A glutamine on a helix near the C-terminus marks this site on a bacterial DUF2171 domain-containing protein, offering a polar amide among alanine, valine and phenylalanine side chains.

The target sequence is: MVDVSQIQEHAEVIGADGTHVGTVDHVQGDRIKLTKNDSPQTEDGQGAKHHFISIGLVADIEDGKVRLSANGAEAVQFEEEE

The starting binder is an antibody Fv: VH: QVQLQQSGPRLVRPSQTLSLTCAISGDSVSSTGYFWSWIRQSPSRGLEWLGRTLWSEGPYNKYAVSVESRITVNPDTSRNQFTLQLNSVTPEDTALYYCARAVVLSLFSIYFDYWGQGTLVTVSS VL: QSALTQPASVSGSPGQSITISCTGTSSEVGRLPSVHWYQQHPDKAPKVLLYEDSKRASGVSSRFSGSKSGNTASLTISGLQAEDQADYHCQSTLSPRRTVFGGGTKLTVL

Here is the predicted structure of the unmutated complex.
Amino acid sequence: MVDVSQIQEHAEVIGADGTHVGTVDHVQGDRIKLTKNDSPQTEDGQGAKHHFISIGLVADIEDGKVRLSANGAEAVQFEEEE
Amino acid sequence: QVQLQQSGPRLVRPSQTLSLTCAISGDSVSSTGYFWSWIRQSPSRGLEWLGRTLWSEGPYNKYAVSVESRITVNPDTSRNQFTLQLNSVTPEDTALYYCARAVVLSLFSIYFDYWGQGTLVTVSS
Amino acid sequence: QSALTQPASVSGSPGQSITISCTGTSSEVGRLPSVHWYQQHPDKAPKVLLYEDSKRASGVSSRFSGSKSGNTASLTISGLQAEDQADYHCQSTLSPRRTVFGGGTKLTVL
């Protein structure tokens, strides 16, 4: 069981295959909130939105990086917007 | 070496369903490392991403907002292929349709490394 | 669906260099969204040329290079050759379900 307190702000999140998924903003409940684009606007005009990855996908903390149990494509597929 | 081979009807009547198939060789539609995508191209809209499927103990799909009410993408693991169905077509759906494999580099970096040969589908009113 | 802005056409002579621009909003082209480039010859599918702003796909000549500054990505073709005559498309990803392409640039080699 991965210790959630070891998930650091600005840590890289990588898939099981090493694919970059995103960068940690902070842990929020049972989800990792990823940093958003520096630009505030989405195409619908609602401003930039955060993306979230379930903590249940975290396999390990490696050299300051958060490694997921899923490949990068799976992580990107299952991410949650807002 | 990955190859994507398309098939399907080239003429569809308005209000009917457009159906295309993309057969994969050199890779598997059930691999979890790639998105299997549909993209179309027309003179008025250029290249337009339509949607994709990902296999992860079953299919998971995402679709462009512009077509999400009408589109279905289905993998077929037994035949190593995936299909596009676009319901209720109009002449504005006339386009050159491509299937493509997507490489996922991050949430904000996804590109298409292998493309099918393209199928020109005409929707005639 | 939005489109990235590319010039409709550019031209150059054999041996010269040309640059094709691709401009978007900061959500489309900027620090996080990478830009990818595709070459499309007549009656052919697009073929990836560059990915992540500047990385060449396997087998792509070093005559093709890419850069990004602010909200504009650029594709540069040096030592222009007749076979470079094609359409060129840029593409980015605003989110996992929002892929956007540029309008395309027709390159004519004179």
């Amino acid at each position: 069981m991965v210790d959630v307190s070891q998930i650091q702000e600005h840590a890289e999140v990588i898939g099981a295959d090493g694919t970059h998924v995103g960068t940690v903003d902070h842990v929020q409940g049972d989800r990792i909130k990823l940093t958003k684009n520096d630009s505030p606007q989405t195409e619908d005009g609602q401003g930039a939105k955060h993306h979230f990855i379930s903590i249940g996908l975290v396999a390990d903390i490696e050299d300051g990086k958060v490694r997921l149990s899923a490949n990068g494509a799976e992580a990107v597929q299952f991410e949650e917007e807002e | 070496q990955v190859q994507l081979q398309q098939s399907g009807p080239r003429l569809v009547r308005p209000s009917q369903t457009l159906s295309l198939t993309c057969a994969i060789s050199g890779d598997s539609v059930s691999s979890t490392g790639y998105f299997w995508s549909w993209i179309r191209q027309s003179p008025s809209r250029g290249l337009e991403w339509l949607g994709r499927t990902l296999w992860s103990e079953g299919p998971y799909n995402k679709y462009a907002v512009s077509v999400e009410s009408r589109i279905t993408v289905n993998p077929d693991t037994s035949r190593n292929q995936f299909t596009l169905q676009l319901n209720s077509v109009t002449p504005e759906d006339t386009a050159l349709y491509y299937c493509a494999r997507a490489v996922v580099l991050s949430l904000f970096s996804i590109y298409f490394d292998y493309w099918g040969q393209g199928t020109l589908v005409t929707v005639s009113s | 669906q939005s489109a990235l802005t590319q010039p409709a056409s550019v031209s150059g002579s054999p041996g010269q260099s040309i640059t094709i621009s691709c401009t978007g909003t900061s959500s489309e082209v900027g620090r996080l969204p990478s830009v990818h480039w595709y070459q499309q010859h007549p009656d052919k599918a697009p073929k990836v040329l560059l990915y992540e702003d500047s990385k060449r796909a396997s087998g792509v000549s070093s005559r093709f290079s890419g850069s990004k500054s602010g909200n504009t990505a650029s594709l540069t073709i040096s030592g222009l050759q007749a076979e470079d005559q094609a359409d060129y498309h840029c593409q980015s990803t605003l989110s996992p379900r929002r892929t956007v392409f540029g309008g395309g640039t027709k390159l004519t080699v004179l």

All structures are computed, and every binding change reflects a model's judgment of the interface rather than a measurement. Numbering runs sequentially along each chain, not by an antibody scheme. Binder residues are marked VH or VL, and unmarked residues are the target's.

At the start, CDR-H1 and CDR-H2 cover the helix around Gln77, while CDR-H3 and CDR-L3 reach His51 on a nearby strand.

The first step, VH R52L + VL L32N, likely makes a far looser binder than the start, according to the prediction. VH Arg52 in CDR-H2 hydrogen-bonds to Gln77, and VL Leu32 in CDR-L1 rests against Asn37. A leucine side chain cannot supply that bond, but the model finds no reliable placement for the variant, and either replacement could be responsible. The start stays.

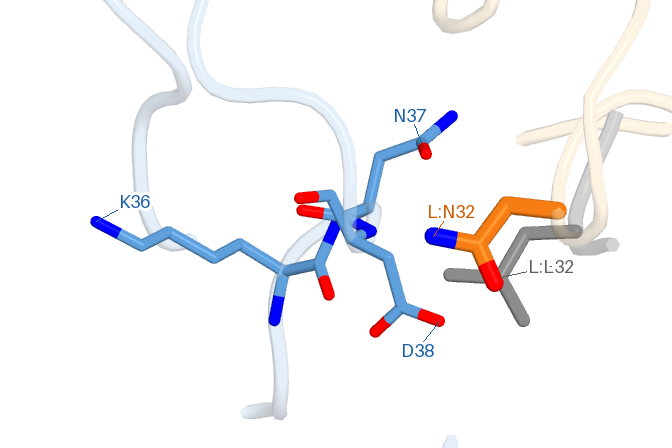
VL L32N is shown near Lys36, Asn37 and Asp38, with the old side chain gray, the new one orange and target residues blue. Here and below, any dashes link polar atoms that lie close in one sampled model; only those that persist from model to model count as bonds in the text.

With VH Y34F + VH L107W in place, the binder is predicted to underperform the start. VH Tyr34 only grazes Ala73, whereas VH Leu107 in CDR-H3 sits against His51, Val76 and Glu79. Tryptophan may be too bulky there, though the new contacts are uncertain and the replacements are not separated. Neither is kept.

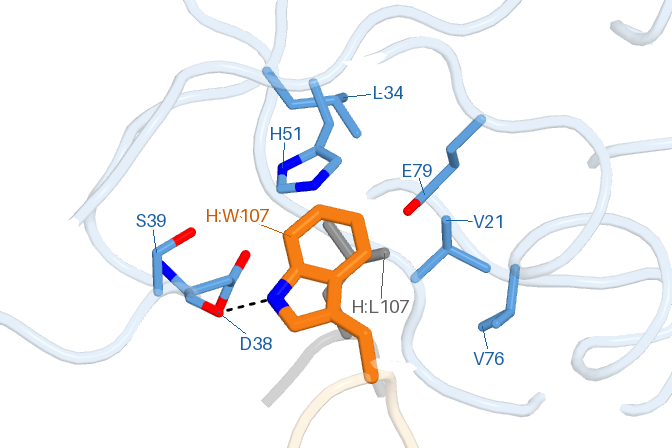
VH L107W is shown with Val21, Leu34, His51, Val76 and Glu79.

With VL V29I, the modelled binder appears to hold the target about as tightly as the start. Neither side chain makes a consistent target contact from this CDR-L1 position, so the extra carbon presumably has nothing to engage. Valine stays.

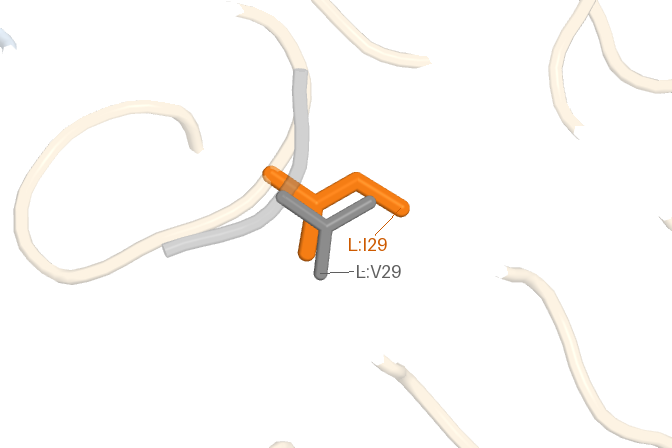
VL V29I is shown with no target residue close enough to draw.

The modelling suggests that VH F35Y + VL P33S greatly loosens binding relative to the start. VH Phe35 in CDR-H1 lies on Ala73 and Val76, while VL Pro33 has no stable target contact. A hydroxyl could be costly to bury against that nonpolar patch, but with two changes and no dependable pose, this remains an inference. The pair is dropped.

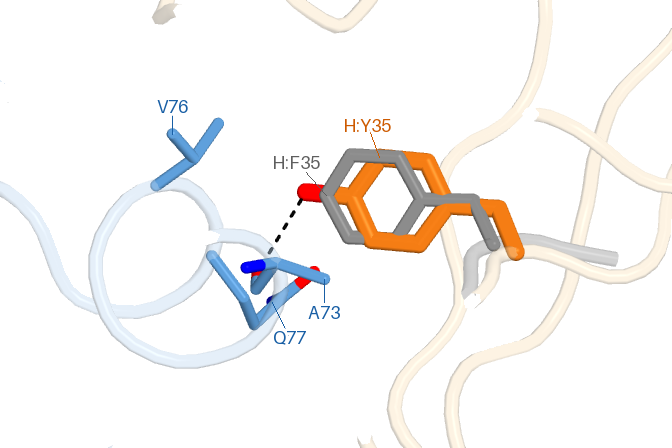
VH F35Y is shown beside Ala73, Val76 and Gln77.

Benchmarked against the start, VH R52F ranks far lower for predicted binding. Phenylalanine cannot reproduce the arginine's hydrogen bond to Gln77, and the model no longer settles on a complex. This single replacement, consistent with the earlier leucine variant, suggests that the position needs a long, polar hydrogen-bond donor. Arginine stays.

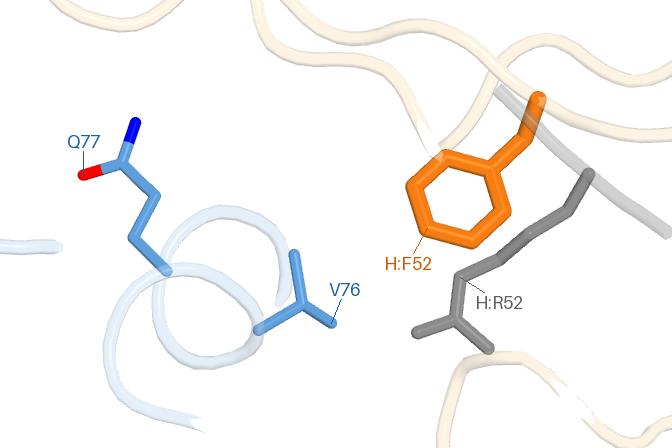
VH R52F is shown beside Val76 and Gln77.

VH T32H + VL P96I is expected to make a much looser binder than the start. VH Thr32 hydrogen-bonds to Asn71 and touches Glu74, while VL Pro96 in CDR-L3 fits against His51 and Glu79. Larger side chains may disturb either spot, but the variant's placement is too uncertain to tell which. Neither carries forward.

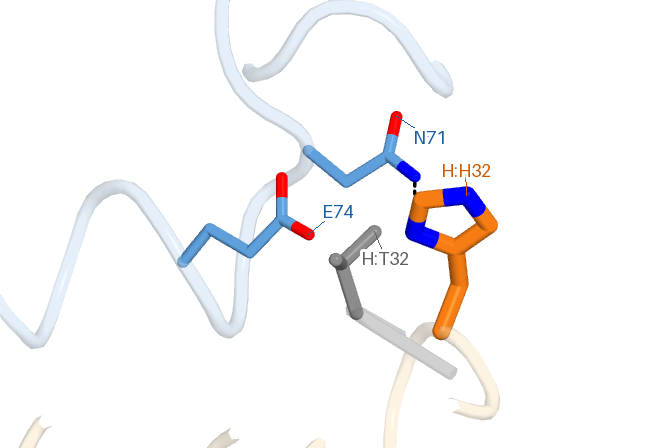
VH T32H is shown with Asn71 and Glu74.

With VH L107P in place, the binder is predicted to fall far short of the start. The leucine's contacts with His51, Val76 and Glu79 give way to an ill-defined complex. Proline has less reach, lacks a backbone NH and restricts the loop, so both packing and CDR-H3 shape may suffer. Leucine stays.

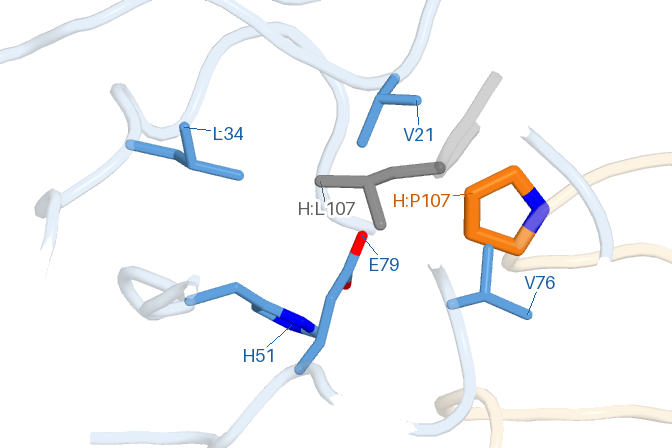
VH L107P is shown among Val21, Leu34, His51, Val76 and Glu79.

With VH L54R + VH V104Y + VL S27I, the modelled binder appears to bind far less tightly than the start. VH Leu54 lies across Ala73, Glu74 and Gln77, VH Val104 meets Ala73 and Val76, and VL Ser27 just brushes Gln41. Two larger side chains around little Ala73 could crowd the helix, although no trustworthy pose confirms it. All three are discarded.

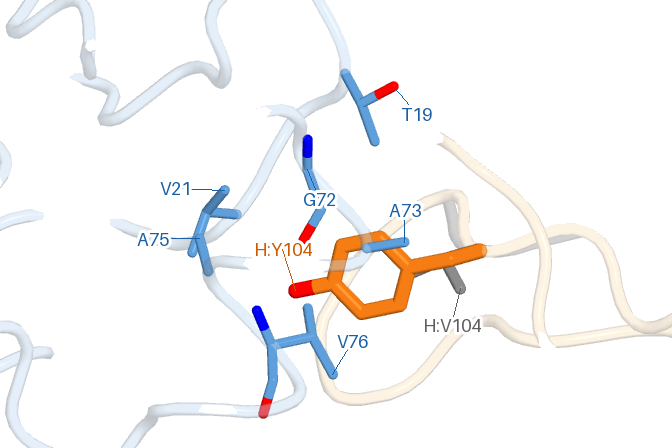
VH V104Y is shown near Thr19, Val21, Gly72, Ala73, Ala75 and Val76.

The modelled complex suggests that VH G33N tightens binding compared with the start. The CDR-H1 glycine only skims Asn71 and Ala73, whereas asparagine hydrogen-bonds to Asn71. Amides can both donate and accept hydrogen bonds, and this pairing plausibly secures the entrance to the helix. Elsewhere, VL Leu94 gains contact with Pro40 and VH Ser56 loses Phe78. This becomes the best design so far.

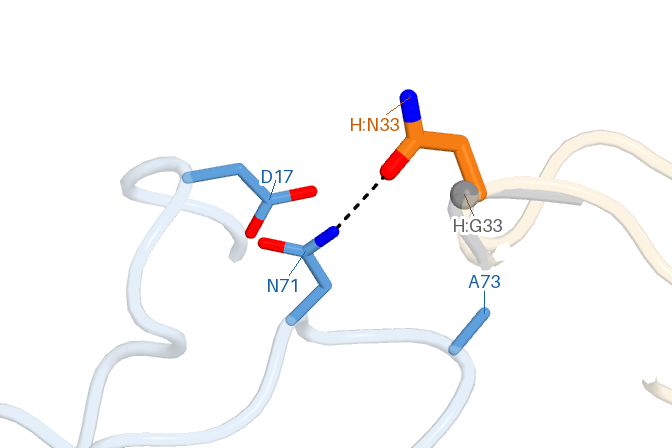
VH G33N is shown with Asp17, Asn71 and Ala73.

Against the best design so far, VH L105V + VH L107I ranks lower for predicted binding. VH position 105 hardly reaches Thr19 and His20 with either residue. VH Leu107 now contacts Val21 as well as His51, Val76 and Glu79; isoleucine gains a backbone-to-backbone hydrogen bond with Val21 but stops packing against both valines. VH Asn61 also loses a backbone hydrogen bond to Gln77. The losses may outweigh the new bond, and the pair is dropped.

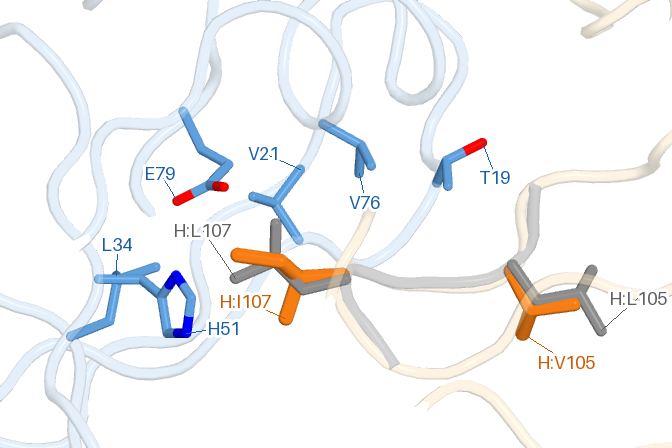
VH L105V + VH L107I is shown with Thr19, Val21, His51, Val76 and Glu79.

By the model's estimate, VH V104I + VH L107F likely makes a looser binder than the best design so far. VH Ile104 keeps Ala73 and Val76, and VH Phe107 keeps the leucine's partners while adding Leu34. However, the VH Asn61 bond to Gln77 and the VL Leu94 contact with Pro40 disappear. Extra bulk may fit locally while displacing the binder elsewhere. Neither replacement is kept.

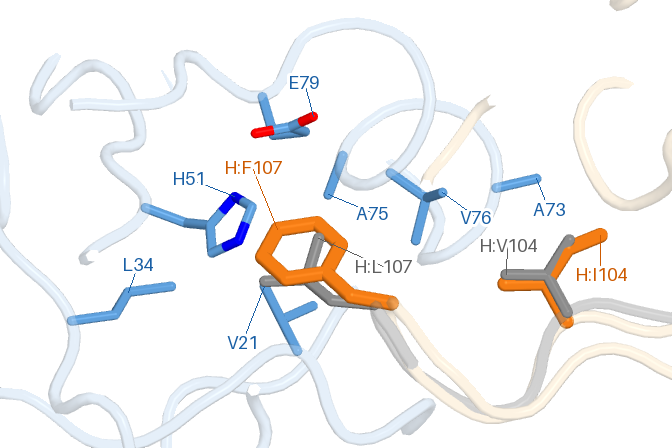
VH V104I + VH L107F is shown with Val21, Leu34, His51, Ala73, Val76 and Glu79.

With VL G30K in place, the binder is predicted to roughly match the best design so far. The glycine has no lasting target contact, and lysine only grazes Gln41, probably remaining largely in solvent. VH Ser56 regains Phe78 without evident benefit. The design stays as it is.

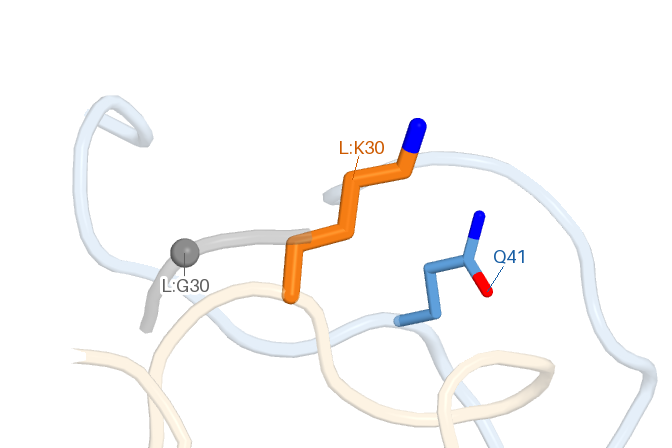
VL G30K is shown near Gln41.

With VH F35Y + VH Y60D + VL R98N, computed binding is far weaker than for the best design so far. Beforehand, VH Phe35 contacts Ala73, Val76 and Gln77, VH Tyr60 covers Gln77 and Phe78, and VL Arg98 lies against Glu43. The variant cannot be placed reliably. Losing an aromatic ring and making the binder more negative near an acidic surface could both hurt, as could the added hydroxyl at VH position 35, but none is isolated. All are dropped.

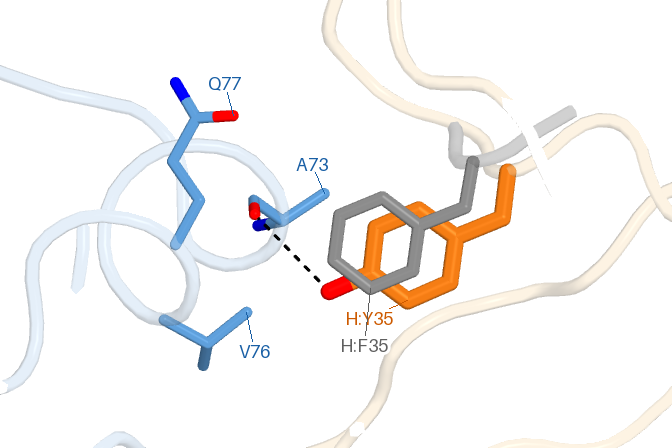
VH F35Y is shown against Ala73, Val76 and Gln77.

The modelled complex suggests that VH F35L + VH F108V tightens binding over the best design so far. VH Leu35 keeps Ala73 and Gln77 but releases Val76. In CDR-H3, VH Phe108 covers Asp38, Ser39, Pro40 and His51, whereas valine merely brushes Asp38 and Pro40; VH Leu107 also loses His51.

Along the helix, VH Arg52 adds packing against Gln77, VH Tyr60 trades its Gln77 packing for a backbone hydrogen bond as VH Asn61 loses its own, and framework VH Lys62 bonds to the Val76 backbone. A better seat on the helix may outweigh the lost contacts, though neither replacement can be credited alone. Both carry forward.

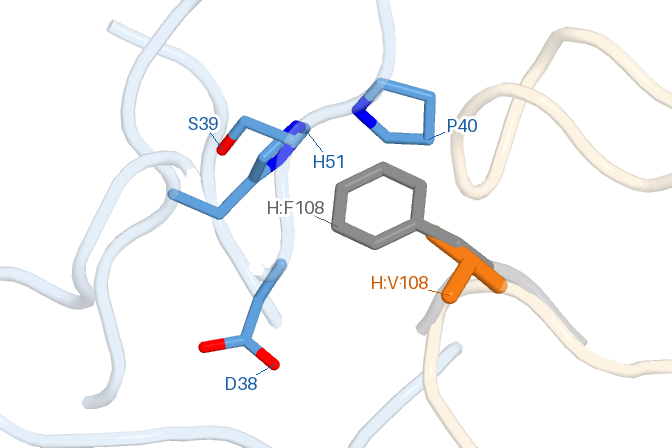
VH F108V is shown with Asp38, Ser39, Pro40 and His51.

Benchmarked against that design, VH L105R + VH V108F + VL G30K ranks higher for predicted binding. VH Phe108 again spreads over Asp38, Ser39, Pro40 and His51, a surface valine scarcely reaches. VH Arg105, like leucine, only skims Thr19 and His20, and VL Lys30 lacks the faint Gln41 contact that glycine has at this stage. VL Arg31 gains a hydrogen bond to the Ser39 backbone, while VL Ser26 loses Glu43. The restored ring is the most visible explanation, but added positive charge may also suit this acidic target. All three are kept.

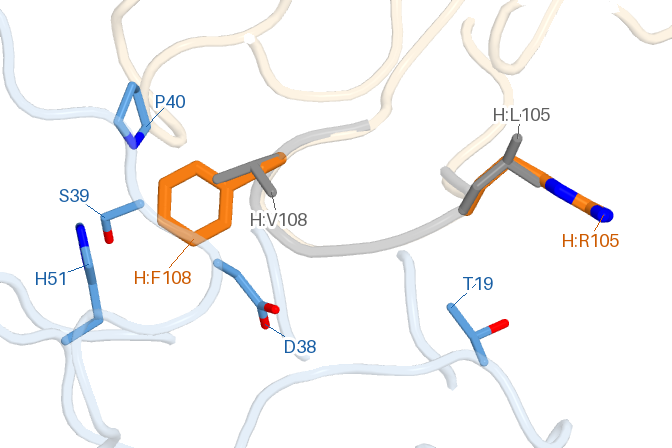
VH L105R + VH V108F is shown with Thr19, Asp38, Ser39, Pro40 and His51.

The best design overall carries VH G33N + VH F35L + VH L105R + VL G30K. It ranks far above the start for predicted binding, and its interface is modelled with confidence.

Its sequence is: VH: QVQLQQSGPRLVRPSQTLSLTCAISGDSVSSTNYLWSWIRQSPSRGLEWLGRTLWSEGPYNKYAVSVESRITVNPDTSRNQFTLQLNSVTPEDTALYYCARAVVRSLFSIYFDYWGQGTLVTVSS VL: QSALTQPASVSGSPGQSITISCTGTSSEVKRLPSVHWYQQHPDKAPKVLLYEDSKRASGVSSRFSGSKSGNTASLTISGLQAEDQADYHCQSTLSPRRTVFGGGTKLTVL

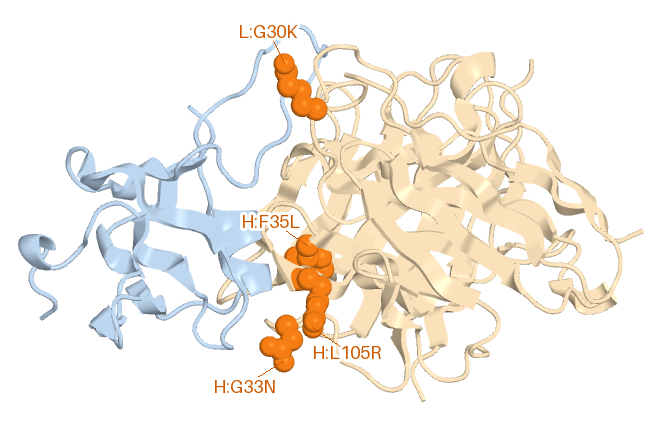
The whole final complex is shown with the target pale blue, the binder pale orange and side chains that differ from the start as orange spheres.

The predictions favor a binder that surrounds the helix with hydrogen bonds and moderately sized nonpolar side chains. The polar anchors are VH Arg52 at Gln77, VH Thr32 and VH Asn33 at Asn71, VH Ser56 at Glu74, and VH Lys62 in a salt bridge with Glu79. VH Leu35, VH Leu54 and VH Val104 enclose Ala73, while VH Leu107 spans Val21 and Val76. Aromatic rings appear to suit the flanks, with VH Tyr60 on Phe78 and VH Phe108 on Pro40 and His51, and compact VL Pro96 meets His51 and Glu79.

Single replacements give the clearest support to asparagine over glycine at VH 33, arginine over phenylalanine at VH 52, and leucine over proline at VH 107. Less certainly, the combined replacements argue against tyrosine at VH 35, extra bulk at VH 54, 104 or 107, and isoleucine at VH 107. Changes at VL 29 and 30 do little on their own, and an added contact is not favored when it comes at the expense of the fit around Val76 and Gln77.